Target, a PPC domain-containing protein from Bacillota: MFFHKFGDTYAIRLERGEELAASLKELCVTERVRLGTLSGLGAMDHVVVGVYDLAEKRFCPNVFDEPLEMTGLEGSVTEREGEPYLHIHASFGRADGSVIGGHLSEARVSATAELFLRALAGRVGRVFDEETGLNLLDFRLEG

Starting antibody Fv, heavy chain (HC) and light chain (LC): VH: EVQLVESGGGLIQPGGSLRLSCAASGLTISLNPMHWVRQAPGKGLEWVSVLEIDDYTYYADSVKGRFTISRNNSKNTLYLQMNSLRAEDTAIYYCARRLITYLDSWGQGTLVTVSS VL: DIQMTQSPSSVSASVGDRVTITCRASQGIRNSLAWYQQKPGKAPQLLIYAADELRSGVPPRFSGSGSGTDFTLTITSLQPEDFASYYCQQLGKNVELTFGGGTKVEIK

Predicted complex (target, then binder):
């Protein structure tokens, strides 16, 4: 992974074989990014994406092991239990031009990925919500 | 060098509870998908659970509702909380790191015996 | 769900023999298959990933082949340390691991 900070924004290049979620989480830990936005594109050969089942309160993952074009990645960096919490959704084009996507659990870079992380001032936390079973944004960071 | 060391196995009565630990060195548990795999005496390998990088958890049908996978990042330790234990849960329990689609690192295992 | 059918369940062989173990997936998995070796009383260890890629340090007498649904592990000249159990594995669509039933390679 290579990166450089320009103002409040990191320009990031991931290399072949790197895992996207772990690499971004590690960057946020080492650079102490507590709040930010993510965007990017790249080439992948292994992804885990899914859709949340609200009735079962569980994530329904799908594994794709094939050449994929990441046509978009959007995410947030917030704070949970004193650590960076990354929430990422992404879309991927398949060889036949169909698109798959959803909540991103993991993605392996097959050639390169180009990512931007914009660090924001302030802190936003996470709070568990029993009705949805999800960790929701929490704007109350007094302690 | 990656090392995974399981502990917390032992003899327990049916209906009891036990917590397994897996201490890691040479890898960061919060940056890797971490699995539990078990092997009953004289039997094959059976997947039990995974904790994904995004903190979502998944379980084999045979343990859903009874087992909970978790981690403590400051201790770099994976856990398996096993409740309502049954005789068929008797096995050696391994923790393992998944790299992409395969388990490249395994612990030595810890034996759980569920018997009256 | 993808089911893995591994055969044979056991094989008796002599040192120097060629041993072939097969694993069949119920659906295509491209090359996303791993092989593990488990010696008695020890944890499993990765031998082969991506169907045919030897892990560093694995002797060249081990080879993997296949793609799609049919996969083979071959030991071209069996050595005393190769008497063990062997398992194939793939990652299911729901991030669950699926293992083959195993093959015990025994001394004849």

The site spanned strands carrying His46, Phe59 to Asp65 and His103 to Arg108, plus a helix around Lys25. Antibody residues are marked HC or LC and numbered sequentially along each chain; unmarked residues are the target's. Every structure and outcome here came from prediction, not from the bench. Each mutant was built on the incumbent, the best design so far, and compared with it.

HC L31V/LC K93N sharply decreased the binder's predicted affinity. HC Leu31, in CDR-H1, had rested against Ala22 and Lys25, while LC Lys93, in CDR-L3, had made a backbone-to-backbone hydrogen bond with Val63. The mutant could not be placed reliably on the target. Valine's shorter reach may have mattered, but neither mutation could be blamed separately.

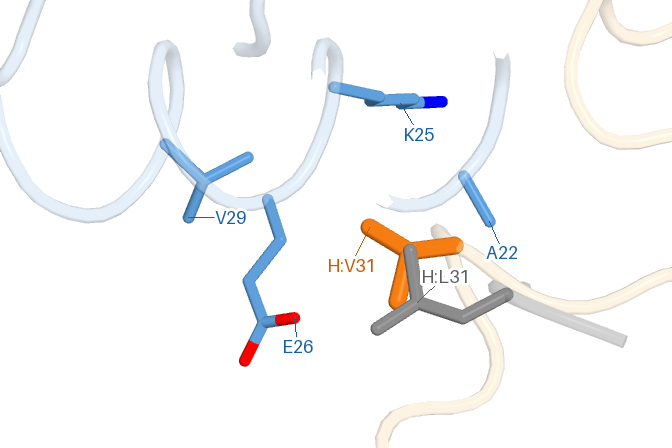
HC L31V near Ala22, Lys25, Glu26 and Val29, with the old side chain gray, the new one orange and target residues blue. Dashes in these pictures mark polar contacts in a single prediction; the text counts only contacts that most of the models share.

Relative to the incumbent, LC N94R made a much poorer predicted binder. The CDR-L3 asparagine had only grazed Pro61. Arginine brought a positive charge close to Arg58, and neighboring LC Val95 lost its packing on Val48. Repulsion probably contributed, and a new hydrogen bond from LC Ser32 to Asp65 did not make up for it.

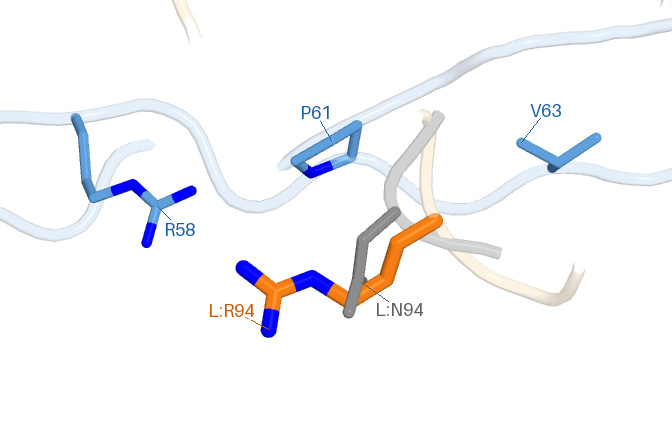
LC N94R with Arg58, Pro61 and Val63.

According to the prediction, HC I100S made the binder better at holding the target. This CDR-H3 isoleucine had packed against His46 and Arg108. Serine hydrogen-bonded to Arg108, a plausible fit for a small hydroxyl beside a charged group. Elsewhere, HC Ile53 settled against Glu19 and LC Ser32 bonded to Asp65, so the gain may not have been purely local. This mutant became the incumbent.

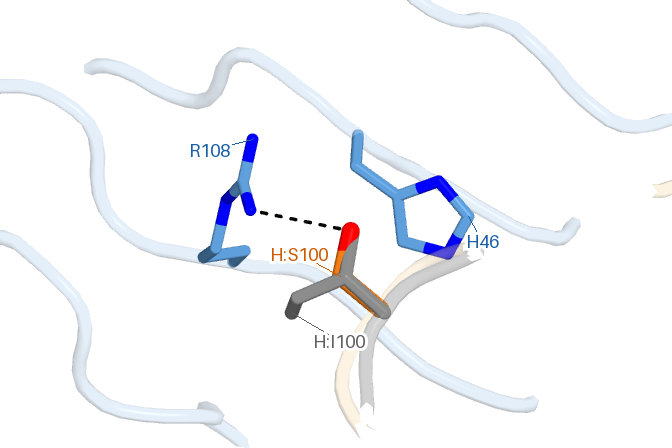
HC I100S with His46 and Arg108.

In the structural model, HC Y58F greatly decreased binding. The CDR-H2 tyrosine had packed on Pro61, and with phenylalanine no dependable complex emerged. Only a hydroxyl was removed, and it had shown no hydrogen bond to the target, so the contacts did not explain the drop.

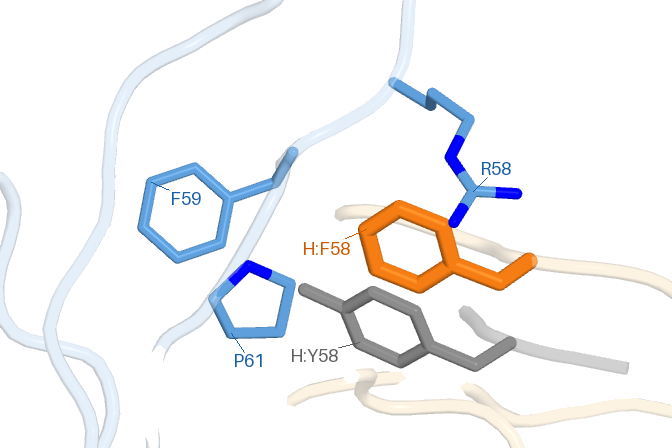
HC Y58F with Arg58, Phe59 and Pro61.

HC L31Y/T101N was predicted to enhance affinity. HC Tyr31 kept leucine's packing on Lys25 and Glu26 but gave up Ala22. In CDR-H3, HC Thr101 had scarcely reached His46 and Asp65, whereas asparagine, whose amide can both donate and accept, hydrogen-bonded to both. The backbone of HC Ile53 also bonded to Lys25, and HC Tyr56 met the target's Tyr52, although LC Ser32 let go of Asp65. The pair was carried forward, with the credit undivided.

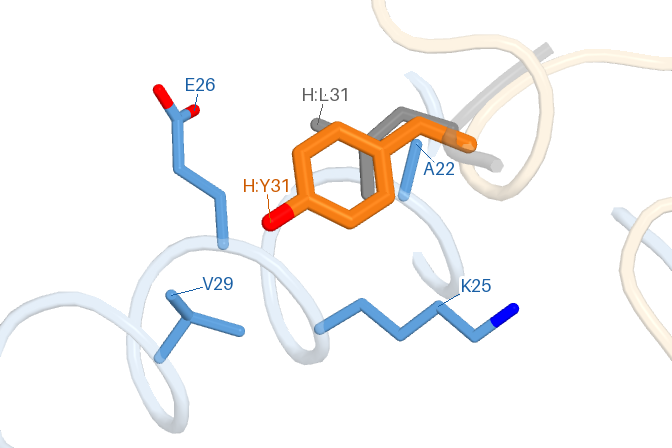
HC L31Y with Ala22, Lys25, Glu26 and Val29.

HC I53A steeply decreased predicted affinity. The CDR-H2 isoleucine had packed on Glu19 and bonded to Lys25 through its backbone; the alanine mutant had no trustworthy placement. Since alanine can make the same backbone bond, the missing bulk was the likelier cause, perhaps because it had braced the loop against the target.

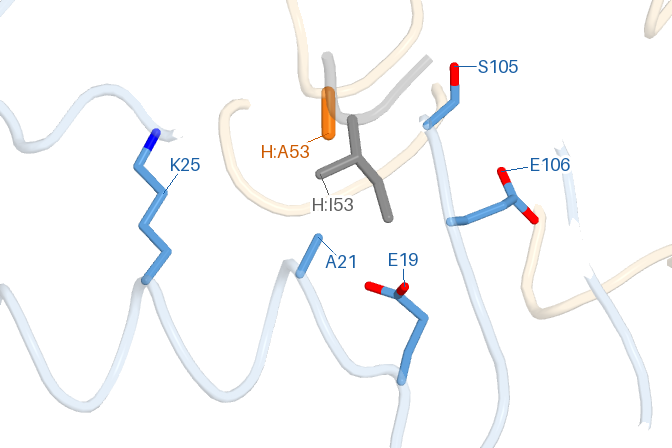
HC I53A with Glu19, Ala21, Lys25, Ser105 and Glu106.

Compared with the incumbent, HC D54N gave a poorer predicted binder. The CDR-H2 aspartate had hydrogen-bonded to His103 and Ser105. Asparagine kept the bond and packing at Ser105 but lost His103, and the HC Ile53–Lys25 and HC Tyr56–Tyr52 contacts also went. With the shape nearly unchanged, this suggested a need for the carboxylate's charge or its two accepting oxygens.

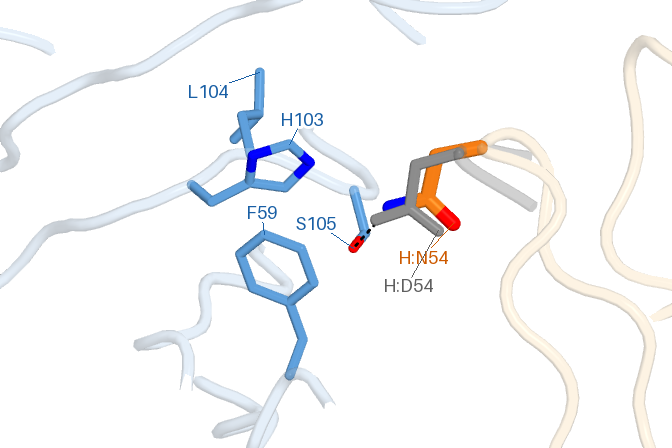
HC D54N with Phe59, His103, Leu104 and Ser105.

By the prediction, HC S100V left the binder about as good at holding the target. Valine still packed on His46 and Arg108, and traded serine's bond to Arg108 for a backbone bond to His46. HC Tyr31 gained contact with Ala22, while the HC Asn101–His46, LC Arg30–Asp65 and HC Tyr56–Tyr52 contacts disappeared. The changes apparently balanced, and serine stayed.

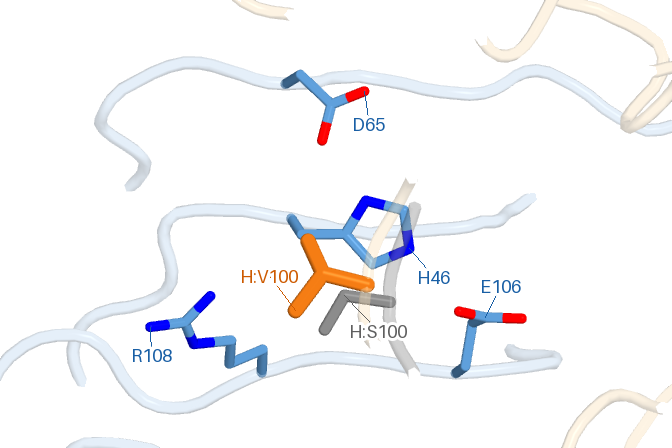
HC S100V with His46, Asp65, Glu106 and Arg108.

According to the model, HC E52L increased binding. The CDR-H2 glutamate had sat close to Glu106, one negative charge beside another. Leucine only brushed Ser105 and Glu106, so relief of repulsion seemed a better explanation than new packing. HC Tyr58 gained a hydrogen bond to the Phe59 backbone and HC Asn101 packed on Asp65, though the HC Ile53–Lys25, HC Tyr56–Tyr52 and HC Asn101–His46 contacts were lost. This became the incumbent.

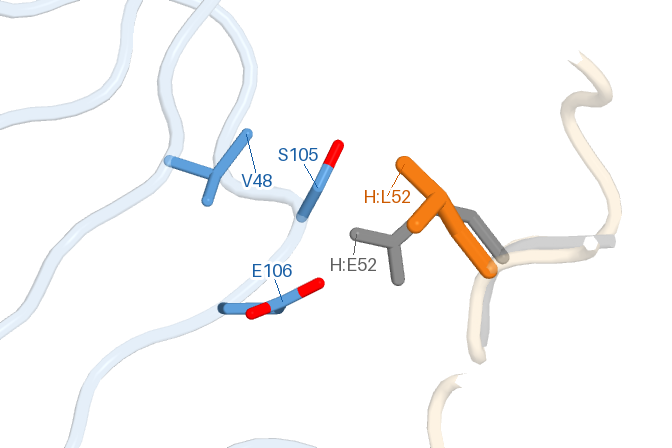
HC E52L with Val48, Ser105 and Glu106.

HC S100I, restoring the original residue, was roughly neutral for predicted affinity. Isoleucine kept the packing on His46 and Arg108 but lacked serine's side-chain bond to Arg108 and its backbone bond to His46. Serine was retained, yet its earlier advantage seemed to depend on the surrounding sequence.

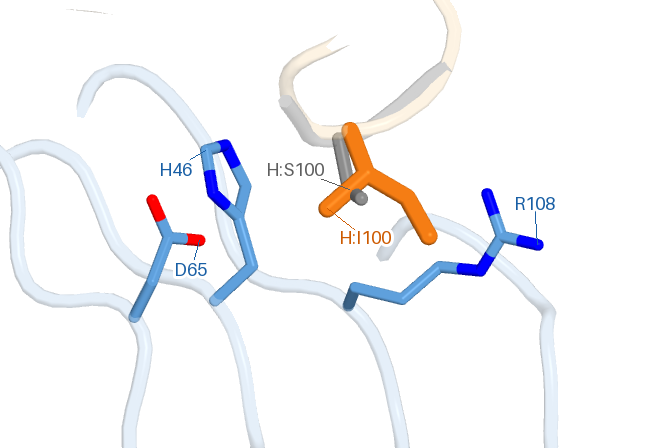
HC S100I with His46, Asp65 and Arg108.

HC Y58F, tried again on this incumbent, did not appreciably alter predicted affinity. Phenylalanine lost the hydrogen bond to the Phe59 backbone but packed on both Phe59 and Pro61, and HC Tyr56 regained Tyr52. Tyrosine stayed. The ring alone seemed sufficient here, so the earlier collapse could not be read as a general need for the hydroxyl.

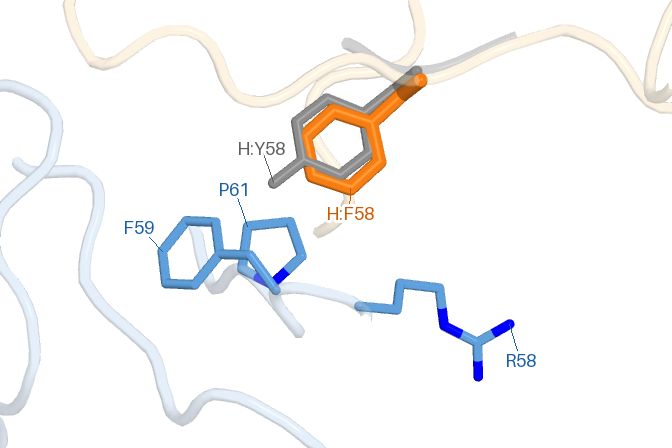
HC Y58F with Arg58, Phe59 and Pro61.

Relative to the incumbent, HC Y31H made an essentially equivalent predicted binder. Histidine preserved the packing on Lys25 and Glu26 and added Ala22, while HC Ile53 gained packing and a backbone bond at Lys25. Either ring apparently suited this helix face. The extra contacts brought no clear benefit, and tyrosine remained.

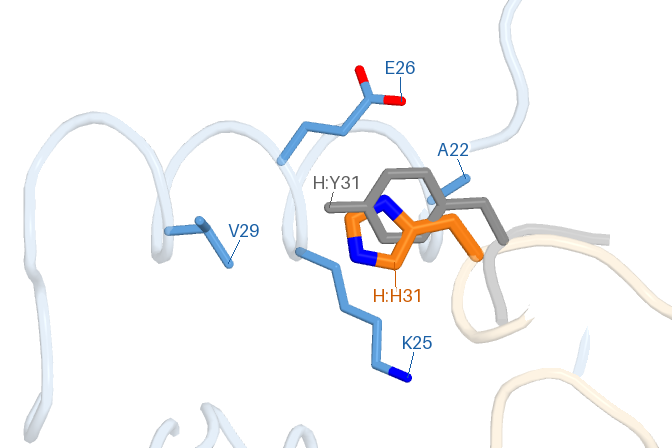
HC Y31H with Ala22, Lys25, Glu26 and Val29.

According to the prediction, HC D54R made the binder worse at holding the target. Arginine hydrogen-bonded to His103, Tyr85 and the Leu86 backbone, but abandoned aspartate's contacts with Ser105. The bonds from the HC Ser30 backbone to Lys25 and from framework HC Asn73 to Glu83 also vanished. Together with the asparagine result, this suggested that the spot preferred a short acid bridging His103 and Ser105.

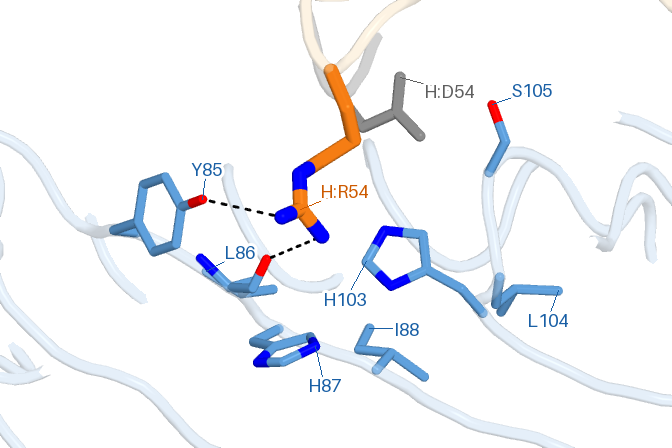
HC D54R with Tyr85, Leu86, His87, Ile88, His103, Leu104 and Ser105.

In the structural model, HC S30E decreased binding. This CDR-H1 serine had bonded to Lys25 through its backbone. Glutamate replaced that bond with packing and a salt bridge to the same lysine, while HC Asn73 lost Glu83. The charge pair may have been worth less than the hydrogen bonds it displaced.

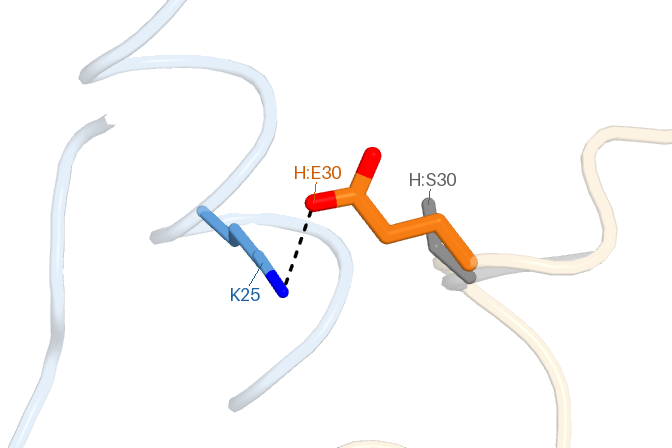
HC S30E with Lys25.

The best design therefore carried HC L31Y/E52L/I100S/T101N on an unchanged light chain. It had a confidently modelled interface and was predicted to bind far better than the start.

Final sequence: VH: EVQLVESGGGLIQPGGSLRLSCAASGLTISYNPMHWVRQAPGKGLEWVSVLLIDDYTYYADSVKGRFTISRNNSKNTLYLQMNSLRAEDTAIYYCARRLSNYLDSWGQGTLVTVSS VL: DIQMTQSPSSVSASVGDRVTITCRASQGIRNSLAWYQQKPGKAPQLLIYAADELRSGVPPRFSGSGSGTDFTLTITSLQPEDFASYYCQQLGKNVELTFGGGTKVEIK

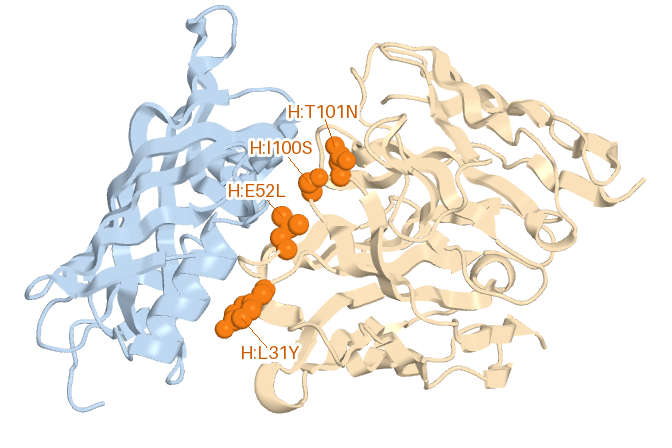
The final complex, with the target pale blue, the binder pale orange and side chains that differ from the start as orange spheres.

For this target, the predictions favored a CDR-H2 with an uncharged residue such as leucine at HC 52 near Glu106, a bulky isoleucine at HC 53 against Glu19, and aspartate at HC 54 joining His103 and Ser105. HC 58 suited an aromatic ring over Pro61, with tyrosine the safer choice across backgrounds. Along the helix, they favored serine at HC 30 and accepted tyrosine or histidine at HC 31.

In CDR-H3, HC 100 ultimately tolerated polar or branched hydrophobic residues against His46 and Arg108. Asparagine at HC 101 bonded to Asp65, though it was only tested alongside HC Tyr31. The HC Arg98–Glu106 salt bridge and the packing of LC Leu91 and LC Val95 on Val63, Val48 and Pro61 were present at both start and finish, but those binder residues were never varied.

The predictions argued against a negative charge beside Glu106, a positive one at LC 94 beside Arg58, shrinking HC Ile53, replacing HC Asp54, combining HC L31V with LC K93N, and gaining a salt bridge at the expense of existing hydrogen bonds.